Student: The target is a Mesorhizobium pyridoxamine 5'-phosphate oxidase family protein: MRGEERRQLVRDFLARHKLGAISTVHPDGSPEAAVIQVTLGDDLNIVFDSFPGSRKLENIKRDSRIAMVIGWDENVTVQIEGLARPAKANELQRLRDAHVANCPLEAEFLKQGAQLFTISPQWIRYSDFRGEPIVFELSGDSLAK

The starting antibody Fv, numbered sequentially along each chain, is: VH: QVQLQESGPGLVKPSETLSLTCTVSGFTSIFDEWHWVRQAPGKGLEWLGVIDNDGDTAYNTPFTSRLTISVDTSKNQFSLKLSSVTAADTAVYYCARLSYLDDDHWGQGTLVTVSS VL: EIVLTQSPDFQSVTPKEKVTITCRASQSVGKNLHWYQQKPDQSPKLLIKHASTLESGIPSRFSGSGSGTDFTLTINSLEAEDAATYYCQQFYNFPLTFGQGTKLEIK

The two are predicted to dock like this:
Amino acid sequence: MRGEERRQLVRDFLARHKLGAISTVHPDGSPEAAVIQVTLGDDLNIVFDSFPGSRKLENIKRDSRIAMVIGWDENVTVQIEGLARPAKANELQRLRDAHVANCPLEAEFLKQGAQLFTISPQWIRYSDFRGEPIVFELSGDSLAK
Amino acid sequence: QVQLQESGPGLVKPSETLSLTCTVSGFTSIFDEWHWVRQAPGKGLEWLGVIDNDGDTAYNTPFTSRLTISVDTSKNQFSLKLSSVTAADTAVYYCARLSYLDDDHWGQGTLVTVSS
Amino acid sequence: EIVLTQSPDFQSVTPKEKVTITCRASQSVGKNLHWYQQKPDQSPKLLIKHASTLESGIPSRFSGSGSGTDFTLTINSLEAEDAATYYCQQFYNFPLTFGQGTKLEIK
């Protein structure tokens, strides 16, 4: 399977999934996990929103490393390790609009003060066991075109 | 404790380029966004633009053709250049760290006068 | 661009009185509306984030309310040190914008 075909499988999977389980690092090193509403952004980036003061955002402020799982009920799973940050100023309106279109219930949270974040993947594993197994990892140059 | 300090010439001739540097000291966050805001004498606050630590910017619409904001993370500095200045650009210029995750921090401000 | 209009532009007030300043946005900003205080020859100081969240170190006589397009800053029992110019600012969308300011003076 060629690199672009692999990236396309991941894009197609992420485009049809709206929930992820994100894990963040507490200041004492402990893992903490939460469910987030996710939207596929550019270059396999993930968009989500969260309220200021939430445990996940407090953790990300101190340690931007995250791990994430998407898909758990159809024998296809995407695992992501990467870095989370607030959406950049030059992308904010575009990414907010995309997230609201994909996750309409988040529009009210964004109006209530929830803030938009992006996840930049450093490593992705795609695992599809619905038939003949398809398993691969993307990292470094293989994440880019 | 984060501190910001503006520096640069207080007098600039019309049509020339206004150039300011903001020096940042103290603890900073990986999510810091560095802003420039100005205030003409007796007038309100006007946001000019922002830069993040990756060098990505957003500028206020009237300034998109004249304004350049840059960052040098190795020196903990970010800078403003405003080209083709006129008397309308006379103002106190503030650098600021504005973040919806952290506290606000503002420099003292520096008056820049545009005059022949 | 989101225009913020404050009212009043100027108010002369007596100590111990309650003061109300309003800010109206040209389109909804949800709760992404912040209030700043600026004293003469000083930098702006953040008072209230997200319409109603009091910033650390700010006296409890300051409060904020509102959502969408209509917002209010309230100072309960004004003190002499509160003489300043007050600005609302939206952080919903770029460019960031400020209201024109409300100047409070002590009678």

Where do they meet?

Tutor: The site centres on target residues 83 to 90, a strand running into a loop. Around them lie the target's helical K61, R96 and K111, and a strand carrying Q115 and F117. Every structure and binding outcome here is computed, with nothing measured.

Student: What does heavy-chain D102W do?

Tutor: It is predicted to be tolerated, with no clear gain, so the start remains the current lead. A salt bridge to target K61 becomes packing against it, and a few CDR-H2 contacts disappear. That bridge seems dispensable.

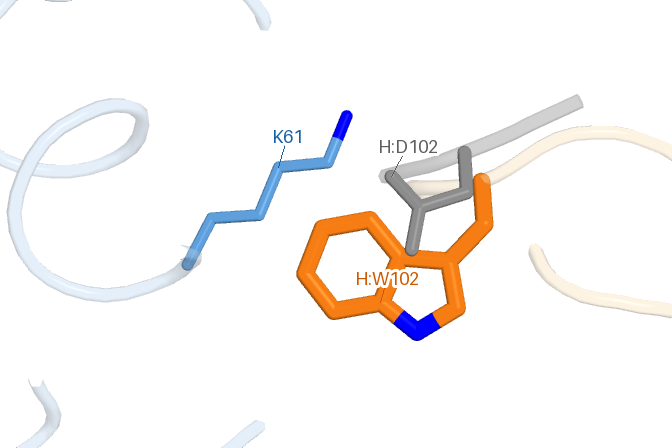
Heavy-chain D102W beside target K61, with the old side chain gray, the new one orange and the target blue. Here and below, any dashes link polar atoms that lie close in one sampled model; the discussion ignores those that don't recur across predictions.

Student: And heavy-chain D54I+D56N?

Tutor: Computed binding goes down sharply. Both aspartates pair with target K88, and heavy-chain D54 also with target R85. The mutant cannot be placed reliably, but removing two negative charges beside a basic patch is a plausible cause.

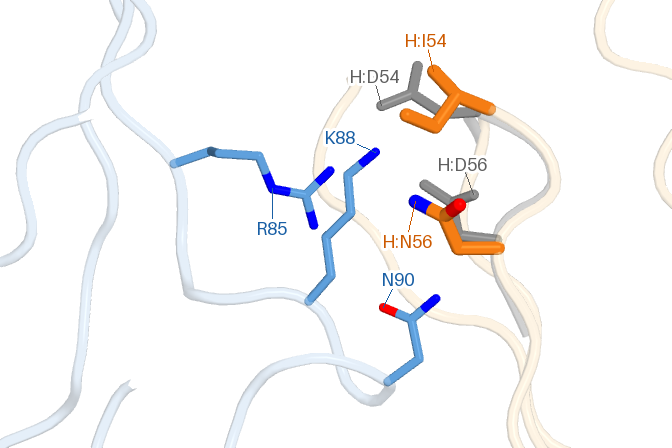
Heavy-chain D54I+D56N laid onto the current lead's pose, near target R85, K88 and N90.

Student: How about heavy-chain Y100H?

Tutor: Computed binding holds steady. Tyrosine rests against target P86 and Q115, whereas the smaller histidine only grazes them, apparently at little cost. The current lead keeps tyrosine.

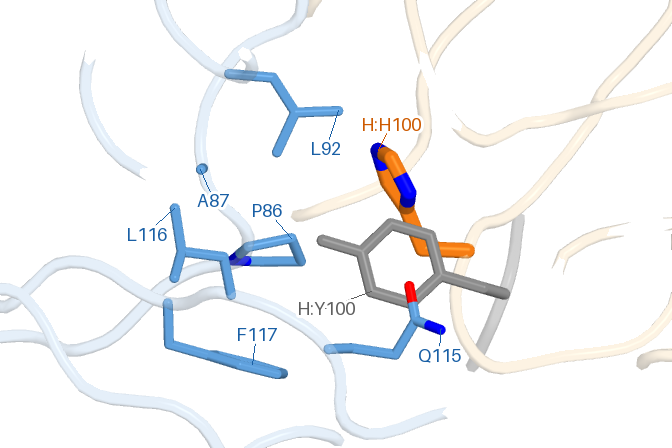
Heavy-chain Y100H with target P86, A87 and Q115.

Student: What about heavy-chain Y100F + light-chain Y92V?

Tutor: It is predicted to be very damaging. The heavy-chain tyrosine lies against target P86 and Q115, and the light-chain one against target R96. One loses its hydroxyl and the other its ring, but without a trustworthy complex the cause stays unclear.

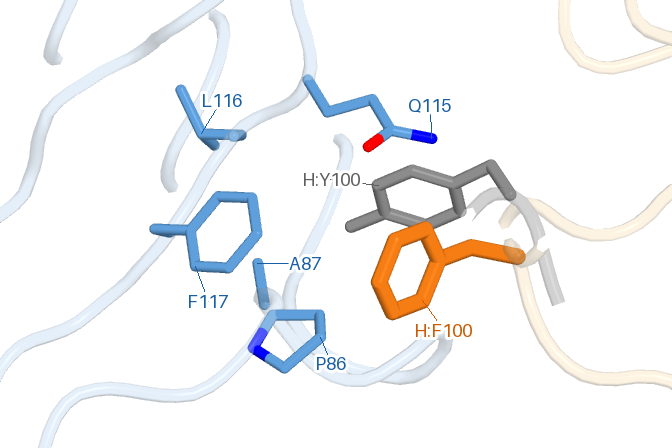
Heavy-chain Y100F near target P86, A87, Q115 and L116.

Student: And heavy-chain D56E+A58E?

Tutor: This mutant underperforms badly in silico. Originally the aspartate pairs with target K88 and the alanine touches target A89. No dependable arrangement emerges afterwards; the longer glutamates may crowd this loop or put charge where it cannot pair.

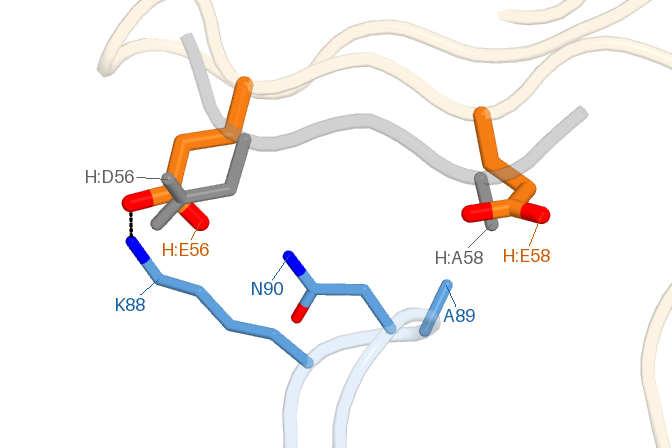
Heavy-chain D56E+A58E beside target K88, A89 and N90.

Student: What happens with heavy-chain A58V+L101F?

Tutor: Computed binding goes up greatly, making this the current lead. Valine keeps alanine's contact with target A89 and also reaches N90. Phenylalanine, like leucine, sits against target P86 and F117, but packs against K61 in place of a backbone hydrogen bond. Fuller nonpolar packing may explain the gain, though this mutant cannot divide the credit.

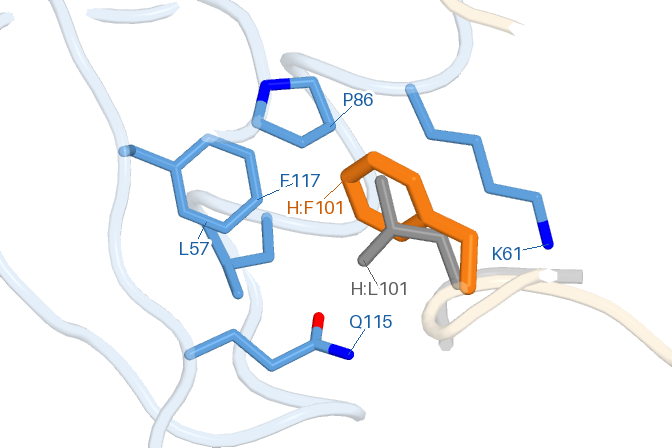
Heavy-chain L101F among target L57, K61, P86 and F117.

Student: And light-chain G30N on top of that?

Tutor: It outperforms the current lead in silico and is carried forward. Glycine hardly reaches target K111, while asparagine lies against both L110 and K111, probably extending the interface. Elsewhere, heavy-chain Y100 gains hydrogen bonds to the target backbone at A87 and L116, while heavy-chain D102 loses its salt bridge and light-chain K31 its backbone hydrogen bond, so the effect may not be purely local.

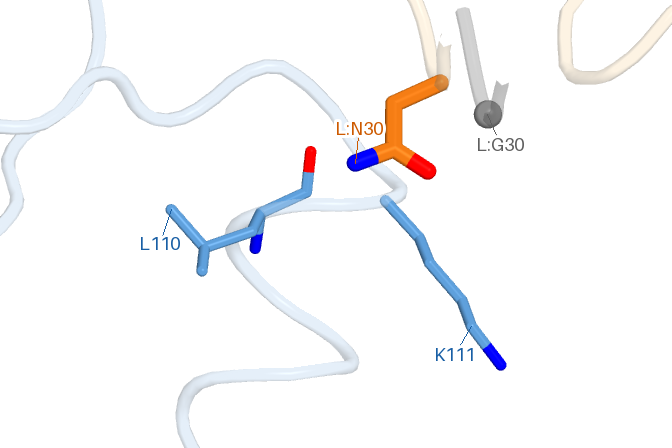
Light-chain G30N beside target L110 and K111.

Student: What does heavy-chain D56N do alone?

Tutor: It is predicted to be severely damaging. Aspartate forms a salt bridge with target K88, whereas asparagine touches target N90 instead. Light-chain N93 also loses its hydrogen bond to target Q93. Since the substitution scarcely changes size, charge is probably what matters.

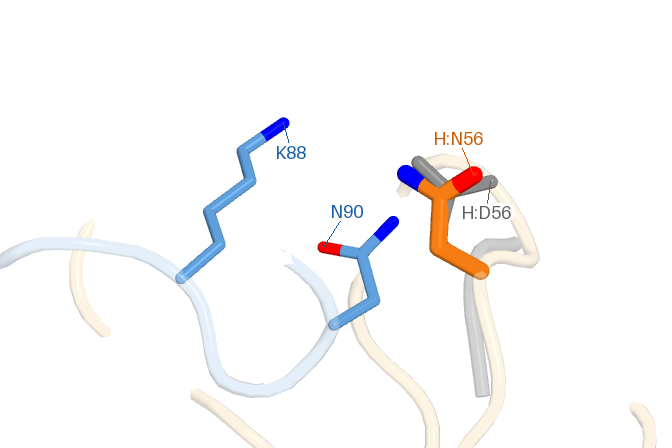
Heavy-chain D56N with target K88 and N90.

Student: And light-chain Y92F?

Tutor: Computed binding is essentially unchanged, and the current lead stays. Either residue packs against target R96 and hydrogen-bonds to it through the backbone, so the hydroxyl appears unnecessary.

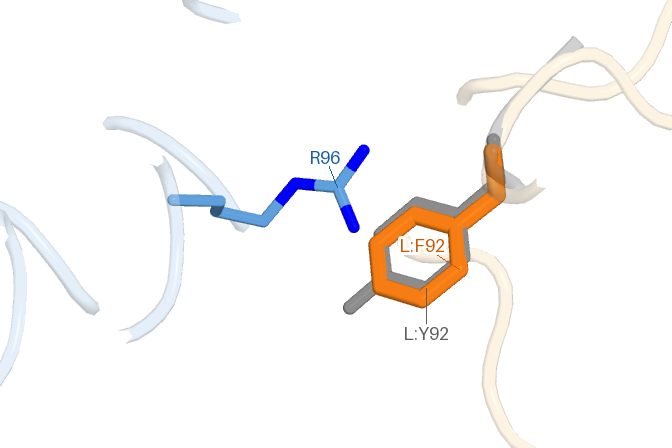
Light-chain Y92F beside target R96.

Student: How does heavy-chain F31Y+E33Y fare?

Tutor: It underperforms by a wide margin in silico. The phenylalanine contacts target S64, L83 and R85, while the glutamate pairs with target R85 and hydrogen-bonds to the A89 backbone. The mutant's placement is uncertain, leaving lost charge and added bulk as suspects.

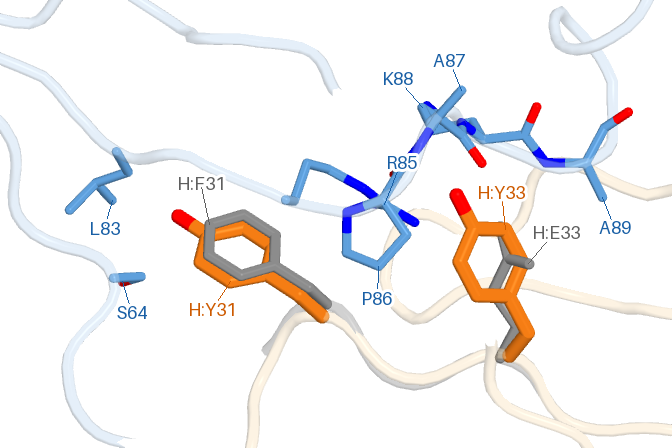
Heavy-chain F31Y+E33Y laid onto the current lead's pose, near target S64, L83, R85 and A89.

Student: What about heavy-chain F31D+F101V?

Tutor: Computed binding goes down steeply. Aspartate gains a salt bridge to target R85 but gives up the ring's contacts with S64 and L83. Valine still touches target P86 and F117 and adds Q115, but meets K61 only through a backbone hydrogen bond. The new contacts apparently cannot replace two aromatic rings.

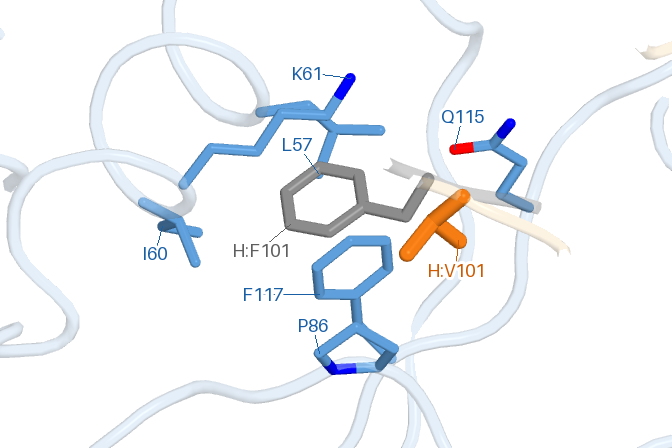
Heavy-chain F101V among target K61, P86, Q115 and F117.

Student: And heavy-chain D52L?

Tutor: This substitution is predicted to be highly damaging. The aspartate is another partner of target K88, and leucine cannot form that salt bridge. No reliable complex is predicted, so blaming the lost charge is an inference.

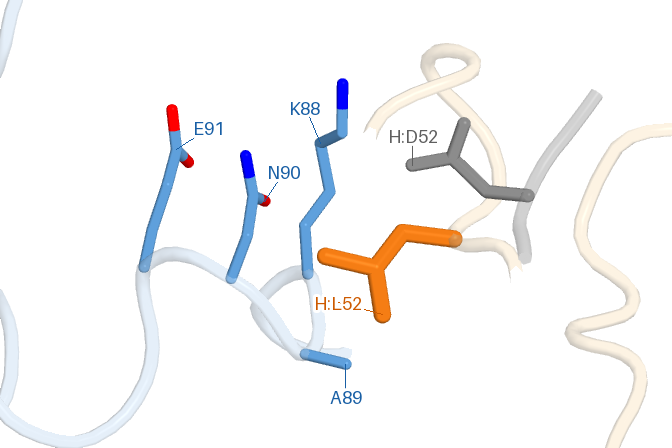
Heavy-chain D52L laid onto the current lead's pose, near target K88, A89 and N90.

Student: What comes of heavy-chain Y100V + light-chain K31D?

Tutor: In silico, it underperforms heavily. The tyrosine supplies packing and hydrogen bonds to the target backbone, and the lysine rests on target Q112 and G113. The mutant has no convincing placement; the shorter side chain, the charge reversal or both could be responsible.

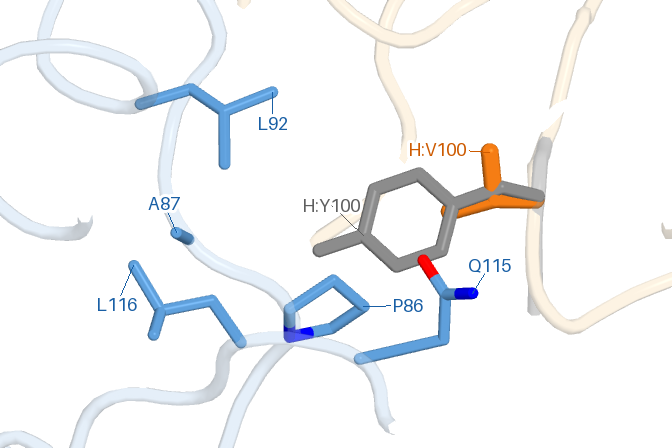
Heavy-chain Y100V laid onto the current lead's pose, near target P86, A87, Q115 and L116.

Student: And light-chain N32F?

Tutor: Computed binding goes down a long way. Asparagine's hydrogen bond to target Q115 gives way to packing against G113 and Q115. Other residues pick up hydrogen bonds to that glutamine, but heavy-chain Y100 loses its bond to target A87, and light-chain H50 leaves target P52. The ring may be displacing its neighbours.

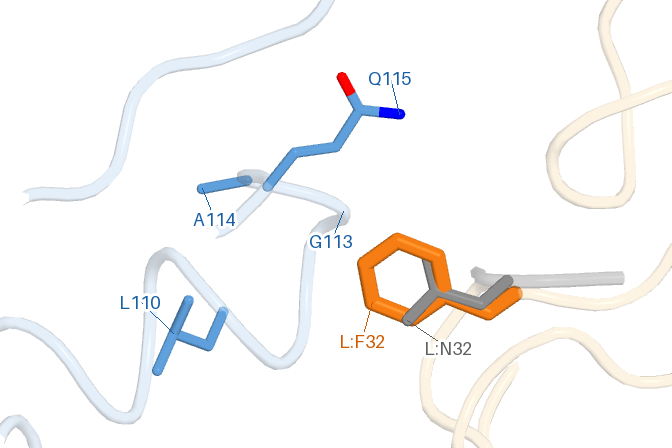
Light-chain N32F beside target G113 and Q115.

Student: How about heavy-chain F101L + light-chain F94R?

Tutor: The pair is predicted to be strongly damaging. Leucine retains the ring's partners, target K61, P86 and F117. Arginine keeps target A89 but loses L92, and its charge probably suits that nonpolar patch poorly, although the smaller leucine may contribute too.

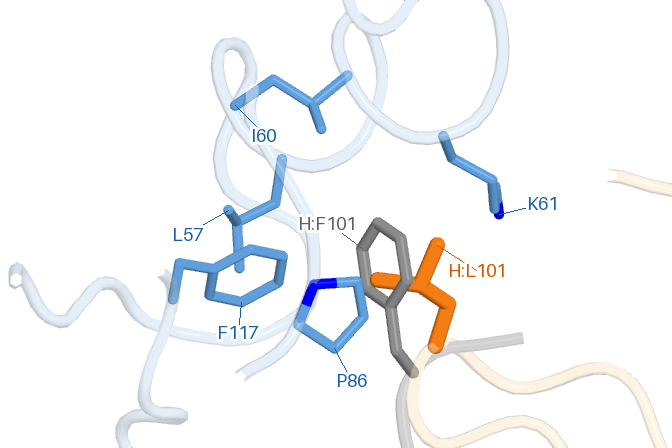
Heavy-chain F101L among target K61, P86 and F117.

Student: What does heavy-chain F101V do by itself?

Tutor: It underperforms in silico, though less drastically than when paired with heavy-chain F31D. Valine keeps target P86 and F117 but loses the packing against K61, suggesting that phenylalanine's reach matters.

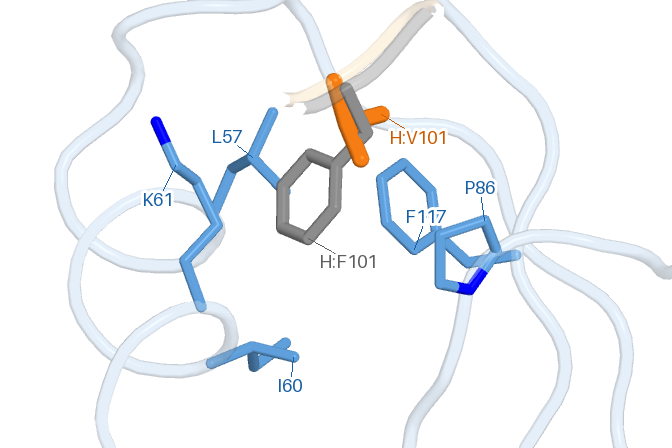
Heavy-chain F101V with target L57, K61, P86 and F117.

Student: And heavy-chain F101Y+D102E?

Tutor: Computed binding goes down substantially. Tyrosine keeps phenylalanine's partners, while glutamate nearly loses aspartate's contact with target K61. Hydrogen bonds to target A87 and Q93 vanish elsewhere. These modest shifts do not clearly explain so large a drop.

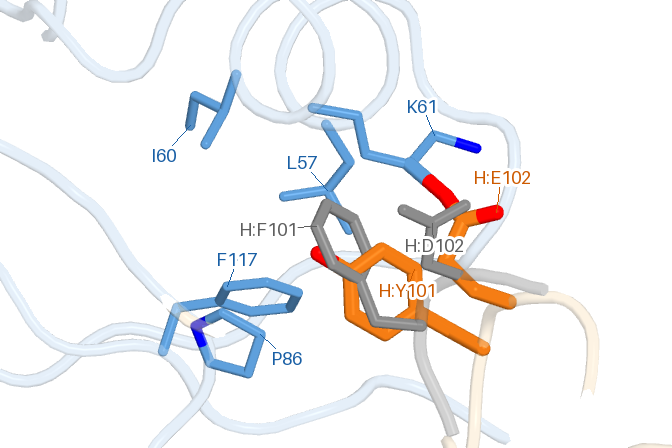
Heavy-chain F101Y+D102E near target I60, K61, P86 and F117.

Student: Which design ranks highest overall?

Tutor: The one carrying heavy-chain A58V+L101F and light-chain G30N, which far outperforms the start in silico and has a confidently predicted interface: VH: QVQLQESGPGLVKPSETLSLTCTVSGFTSIFDEWHWVRQAPGKGLEWLGVIDNDGDTVYNTPFTSRLTISVDTSKNQFSLKLSSVTAADTAVYYCARLSYFDDDHWGQGTLVTVSS VL: EIVLTQSPDFQSVTPKEKVTITCRASQSVNKNLHWYQQKPDQSPKLLIKHASTLESGIPSRFSGSGSGTDFTLTINSLEAEDAATYYCQQFYNFPLTFGQGTKLEIK

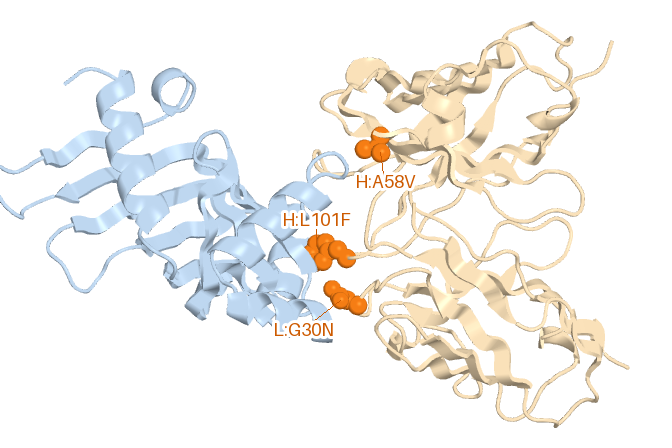
The whole final complex, with the target pale blue, the binder pale orange and side chains that differ from the start as orange spheres.

Student: So what does this target want from a binder?

Tutor: The predictions favor aspartates around target K88, most clearly at heavy-chain 52 and 56. Heavy-chain D54 joins them, and heavy-chain E33 pairs with target R85, though neither is changed alone.

They also favor nonpolar packing, notably phenylalanine at heavy-chain 101 spanning target K61, P86 and F117. Paired substitutions suggest keeping rings at heavy-chain 31 and light-chain 94, with a compact valine at heavy-chain 58. Asparagine suits light-chain 30, against target L110 and K111, and light-chain 32, beside target Q115.

There is some latitude, since heavy-chain Y100H, heavy-chain D102W and light-chain Y92F are each predicted to be tolerated in the designs where they appear. The predictions argue against neutralizing the acidic cluster, shrinking heavy-chain 101 to valine or putting a bulky ring at light-chain 32. Nor does extra negative charge guarantee better computed binding, even beside a basic patch.